# Mutating an antibody Fv against a bacterial ArsR-type protein

The target was a bacterial HTH arsR-type domain-containing protein: MPLRQRVVEDVARLFGVLAHPTRLRILTLLHAGEQDVSSLRDALGVPAANVSQHLALLRSRHVVTMRRQGTRIFYALRDPRVADVINRSLDILDDDVSQGRALHKAIELLRLRT

The starting Fv, with heavy (HC) and light (LC) chains each numbered sequentially: VH: QVQLQESGPGLVKPSETLSLTCTVSGGSVSNLLVYWGWIRQPPGKGLEWIGSINYFGFTFYNPSLKSRVTISVDTSKNQFSLKMNSMTAADTAVYYCARLSNFYNPGSPFYTPLSIDYWGQGTLVTVSS VL: QSALTQPPSVSGAPGQRVAISCTGSSANIGAGITAHWYQQLPRTAPKLLIYGNSNRPSGVPDRFSGSQSGTSASLVITGLQPEDEADYFCQSRDSGGIYLVFGTGTKVTVL

All structures and outcomes here were computed, and none has been tested at the bench.

1. The first variant carried HC L33D, in CDR-H1. The model could not place the starting Fv reliably on the target, so the leucine had no known partners. The predicted effect on binding was unfavorable, and the start remained the incumbent. Trading a hydrocarbon for a charge may have hurt, but the variant's placement was too uncertain to tell.

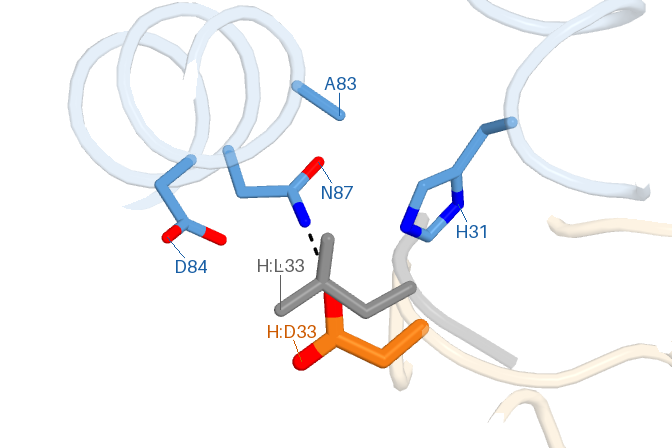
HC L33D near target H31, A83, D84 and N87, with the old side chain in gray, the new one in orange and target residues in blue. The close-ups each come from a single predicted structure, whose polar contacts are dashed; a bond that most other predictions lack is treated as absent in the text.

2. HC N102F replaced a small polar residue in CDR-H3, also without established contacts, with an aromatic ring. Swapped into the incumbent, it impaired predicted binding. The complex stayed unresolved, leaving no contacts to explain the loss.

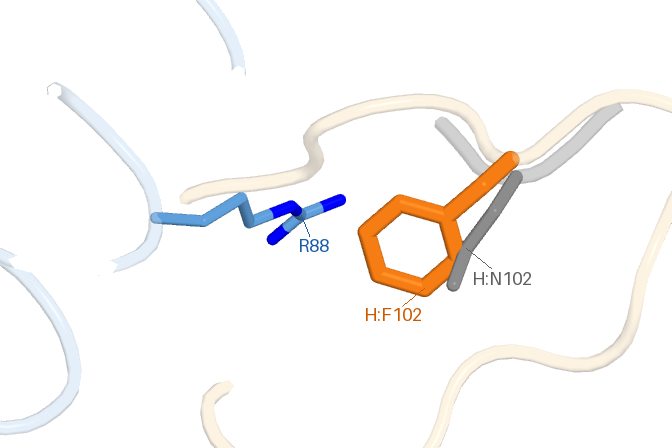
HC N102F in an overlay, with target R88.

3. HC L32W, LC S26G and LC G97L came together, at positions whose partners were unknown. This variant was one to drop, as it was predicted to bind worse. No dependable binding mode emerged, and the blame could not be divided among the mutations.

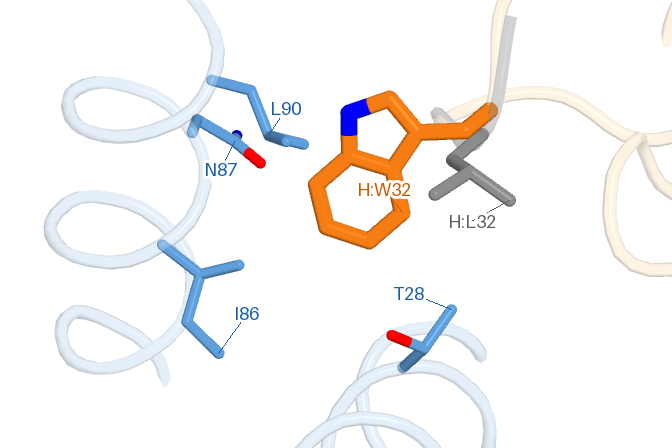
HC L32W in an overlay, with target T28, I86, N87 and L90.

4. LC I98N put an amide in place of a CDR-L3 isoleucine that had no assigned contacts. The substitution reduced predicted affinity. Losing hydrophobic surface was a possible cause, though the Fv's position remained in doubt.

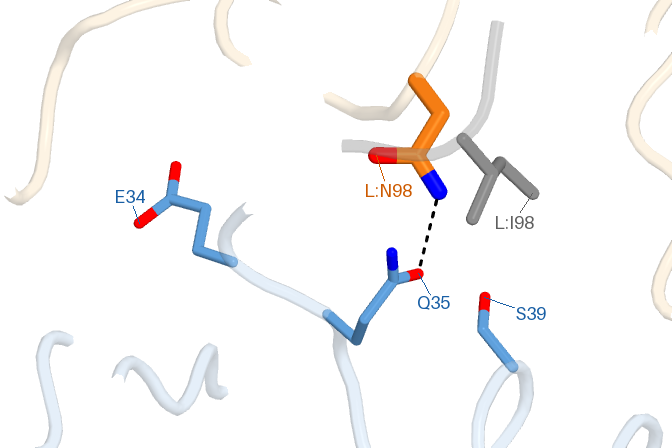
LC I98N with target E34, Q35 and S39.

5. HC Y35H exchanged a CDR-H1 tyrosine, its partners likewise undefined, for a smaller, more polar ring. The computed verdict on binding was unfavorable. Again there was no trustworthy interface in which to look for a reason.

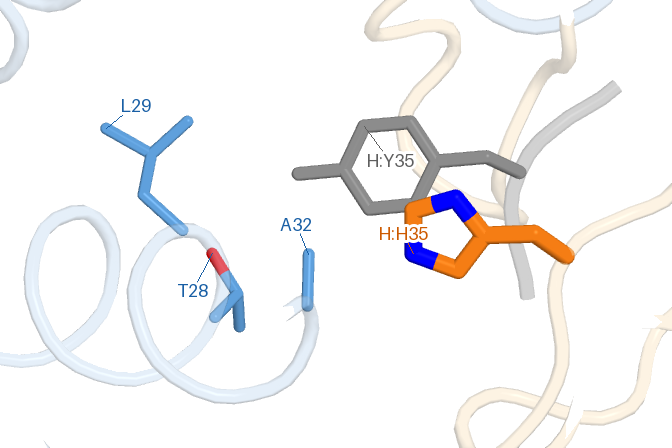
HC Y35H with target T28, L29 and A32.

6. HC L33I returned to the first leucine, still without known contacts, and changed only its branching. This left predicted binding about the same, and the incumbent stayed. The pose was still uncertain, but isoleucine faring better than aspartate suggested a preference for a hydrophobic side chain.

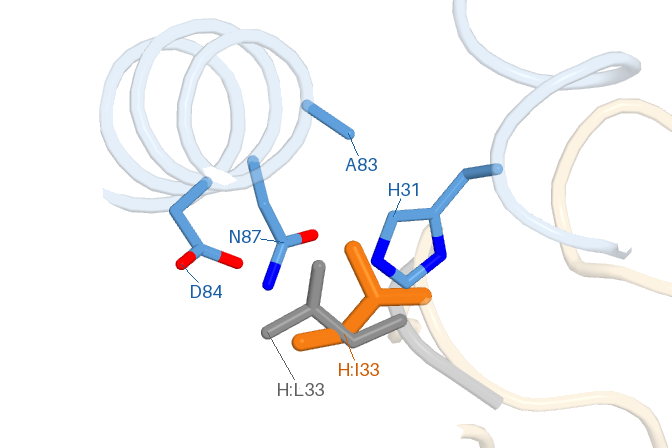
HC L33I with target H31, A83, D84 and N87.

7. LC G97V added a branched side chain to a CDR-L3 glycine with no established partner. It was a keeper, predicted to bind better, and became the incumbent. The Fv now settled into a credible pose, although the valine only grazed target S39. So small a contact hardly explained the gain; restricting a flexible loop may have mattered more.

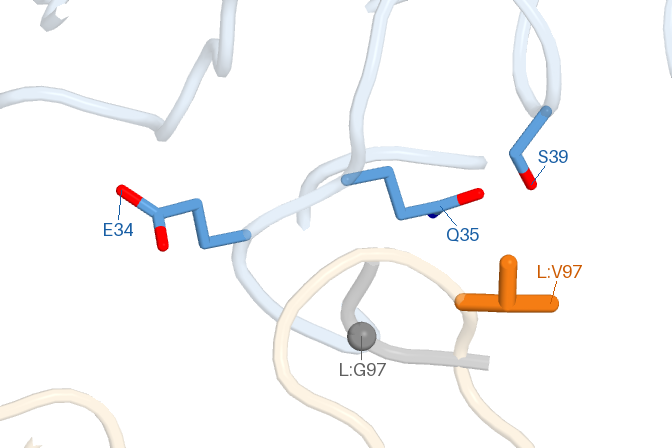
LC G97V with target E34, Q35 and S39.

8. Next came HC F58R, HC Y111H and LC V97S together. HC F58, in CDR-H2, had rested against target R25, L29, A43 and L44, while HC Y111 had brushed target E34 and A76, and LC V97 target S39. The combination sharply reduced predicted affinity, and the defined pose disappeared. An arginine on a largely hydrophobic patch, next to the target's own arginine, was a plausible culprit, but no mutation was tested alone.

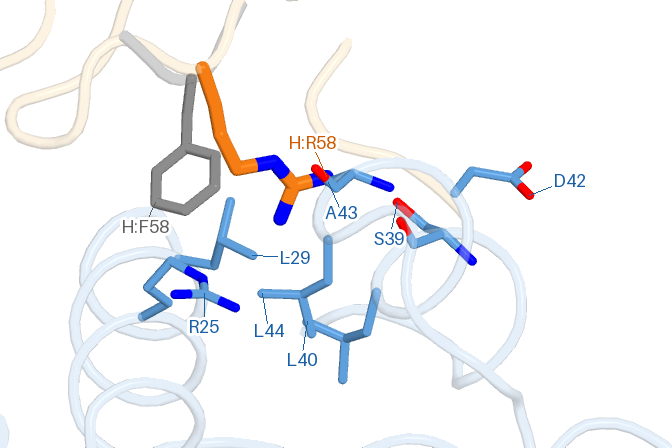
HC F58R in an overlay, with target residues including R25, L29, A43 and L44.

9. This variant combined HC G27L, HC Y35L and LC G96R. HC G27 had made no lasting contact, HC Y35 had leaned on target A32, and LC G96 had shared a backbone-to-backbone hydrogen bond with target D36. The predicted effect on binding was strongly unfavorable, and the model could no longer place the Fv. Arginine may have crowded that close backbone pairing, though either leucine could also have contributed.

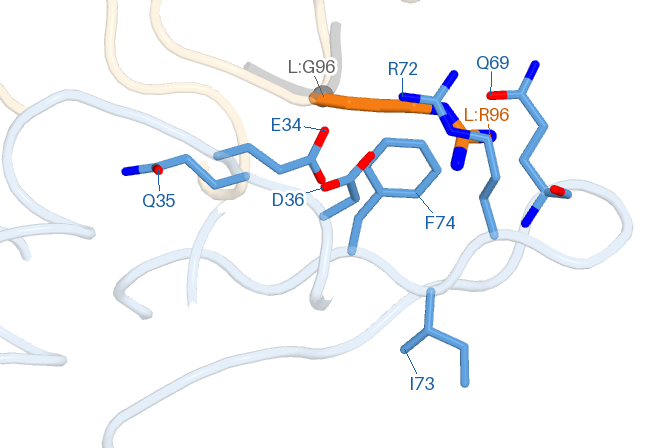
LC G96R in an overlay, with target residues including E34, Q35, D36 and F74.

10. HC Y55R replaced a CDR-H2 ring that had lain against target L90. In the incumbent, this change badly impaired predicted binding, and no reliable pose survived. A flexible, charged side chain was probably a poor substitute for an aromatic face over a leucine.

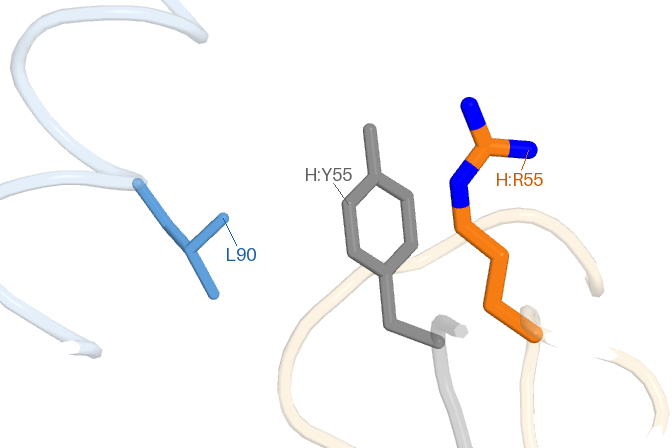
HC Y55R with target L90.

11. LC S95E lengthened and charged a CDR-L3 residue that had only just reached target E34, R72 and F74. With better predicted binding, this variant took over as the incumbent. The glutamate formed a salt bridge with target R67, made a hydrogen bond involving the backbone at target R72 and lay against target F74. These gains apparently outweighed the like charge of nearby target E34. Elsewhere, HC F60 met target A43, and HC F110 gained contact with target A76 and a backbone hydrogen bond to target E34, while LC R93 lost its bond to the E34 backbone.

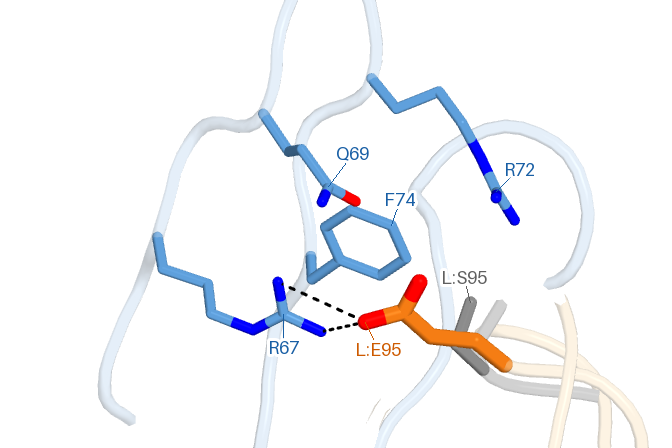
LC S95E with target R67, Q69, R72 and F74.

12. HC F56M swapped a CDR-H2 ring that had touched target T28 for a flexible hydrophobic chain. The substitution enhanced predicted affinity and was carried forward. Methionine kept target T28 and reached target R25, and HC F58 also picked up T28, although HC F110 lost its backbone bond to target E34. The more pliable side chain probably let the loop fit this helix more closely.

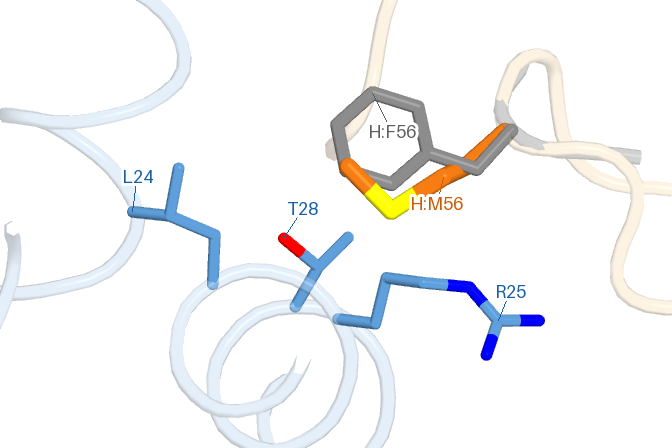
HC F56M with target L24, R25 and T28.

13. HC N102S shortened an asparagine that had hydrogen-bonded to the backbone of target H31 and A32. The call on predicted binding was strongly unfavorable, and the pose became unreliable. Serine was probably too short to keep those bonds, which this incumbent seemed to depend on.

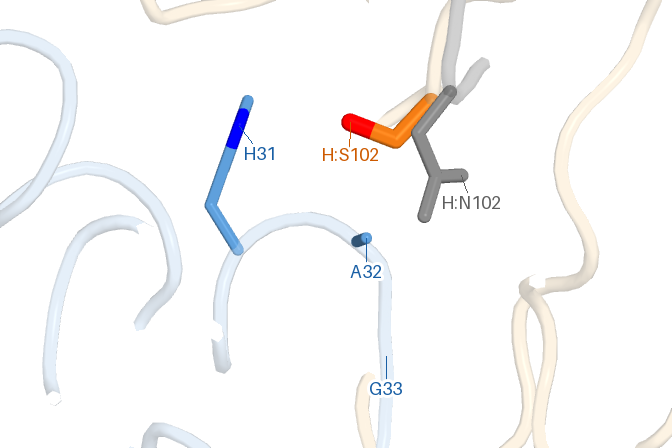
HC N102S with target H31, A32 and G33.

14. HC Y35W enlarged the ring that had sat against target A32. The change weakened predicted binding and was set aside. Tryptophan retained target A32 and added target L29, but HC M56 lost target R25, so the extra bulk may have disturbed the neighboring fit. With histidine also worse earlier, tyrosine looked best suited in size and polarity.

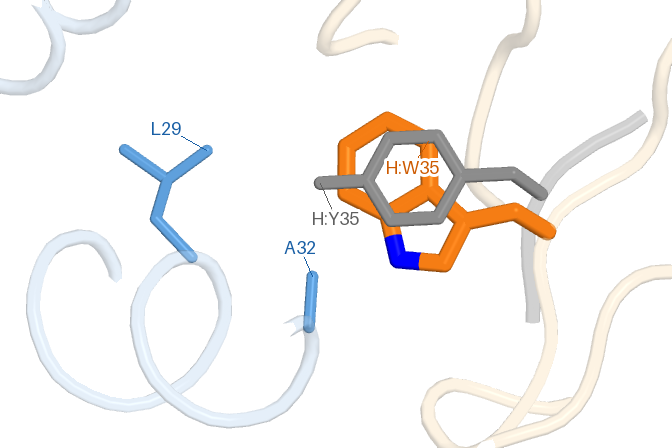
HC Y35W with target L29 and A32.

15. LC I98V trimmed one carbon from a side chain nestled against target A32 and Q35. The variant was predicted to bind far worse and was dropped, its placement no longer dependable. Together with the earlier asparagine result, this suggested that the site needed isoleucine's full hydrophobic reach.

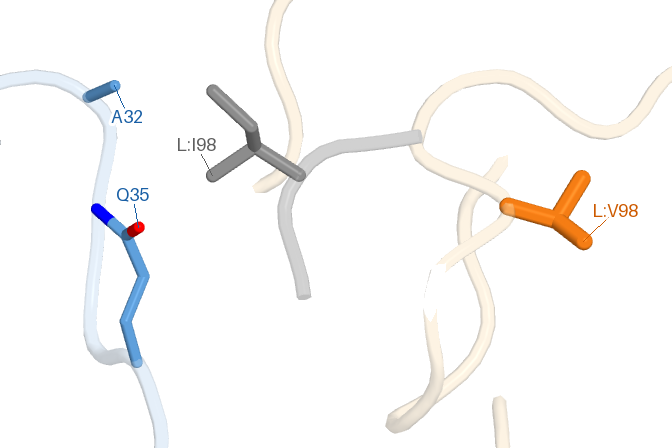
LC I98V in an overlay, with target A32 and Q35.

16. LC E95S restored serine where glutamate had engaged target R67, R72 and F74, close to target E34. The reversion lowered predicted affinity. Serine merely skimmed target E34 and F74, and HC F60 lost target A43. LC R93 regained its bond to the target E34 backbone and LC V97 pressed against target S39, but these evidently did not make up for the lost salt bridge and other contacts.

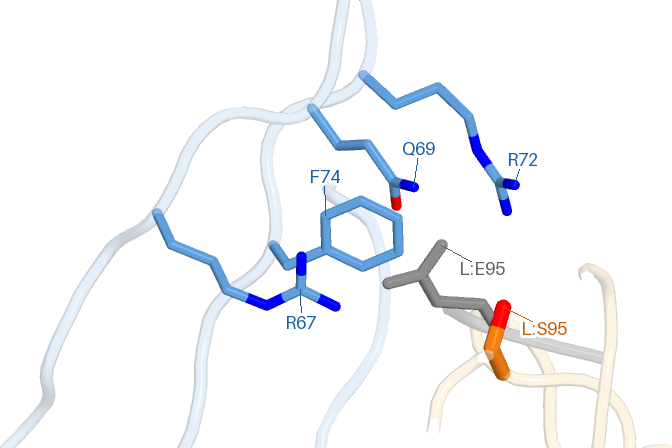
LC E95S with target R67, Q69, R72 and F74.

17. HC N102S was combined with HC T112S and LC D94E. The asparagine had bonded to the backbone of target H31 and A32, whereas the other two residues had no persistent target contact. The predicted effect on binding was favorable, making this the incumbent. HC S102 only brushed target H31, and HC S112 and LC E94 stayed off the target. However, HC Y104 gained hydrogen bonds to the backbone of target P80 and R81 and lay against R81, while HC F110 lost target A76. Since N102S alone had been so damaging, its companions may have helped CDR-H3 adopt a different grip, though their separate roles were unknown.

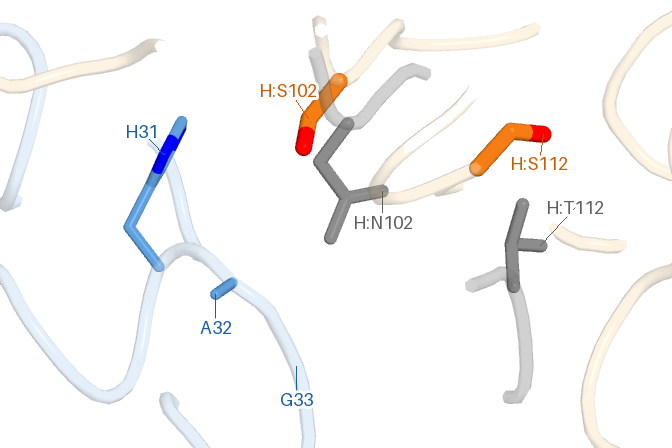
HC N102S and T112S with target H31, A32 and G33.

That last variant was the best overall, predicted to bind far better than the start and modelled with a confident interface. It carried HC F56M, N102S and T112S, and LC D94E, S95E and G97V.

Its sequence was: VH: QVQLQESGPGLVKPSETLSLTCTVSGGSVSNLLVYWGWIRQPPGKGLEWIGSINYMGFTFYNPSLKSRVTISVDTSKNQFSLKMNSMTAADTAVYYCARLSSFYNPGSPFYSPLSIDYWGQGTLVTVSS VL: QSALTQPPSVSGAPGQRVAISCTGSSANIGAGITAHWYQQLPRTAPKLLIYGNSNRPSGVPDRFSGSQSGTSASLVITGLQPEDEADYFCQSREEGVIYLVFGTGTKVTVL

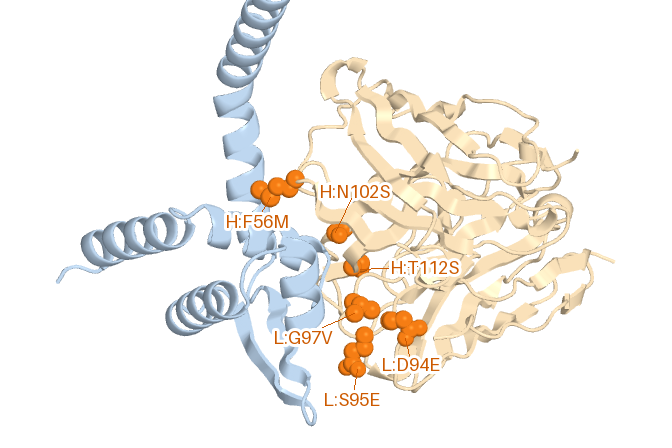
The final complex, with the target in pale blue, the Fv in pale orange and side chains that differ from the start as orange spheres.

For this target, the predictions favored hydrophobic coverage of the helices. HC M56, F58 and F60 together covered target R25, T28, L29, A43 and L44, with flexible methionine preferred to phenylalanine at HC 56. HC Y55 and L32 met target L90, and HC L33 lay against target H31, A83, D84 and N87. Around target A32, fit appeared exacting, favoring tyrosine at HC 35 and isoleucine at LC 98.

The favored polar contacts were an acid at LC 95 long enough to reach target R67, backbone pairing between LC G96 and target D36, and hydrogen bonds from HC Y104 to target P80, R81 and D84 and from HC Y111 to target H31. Valine was preferred to glycine at LC 97 despite making little contact.

The predictions argued against aspartate at HC 33, arginine at HC 55, a shorter residue at LC 98 and, less certainly, arginine at HC 58 or LC 96. They also disfavored replacing the asparagine at HC 102 on its own: serine there was favored only alongside HC S112 and LC E94.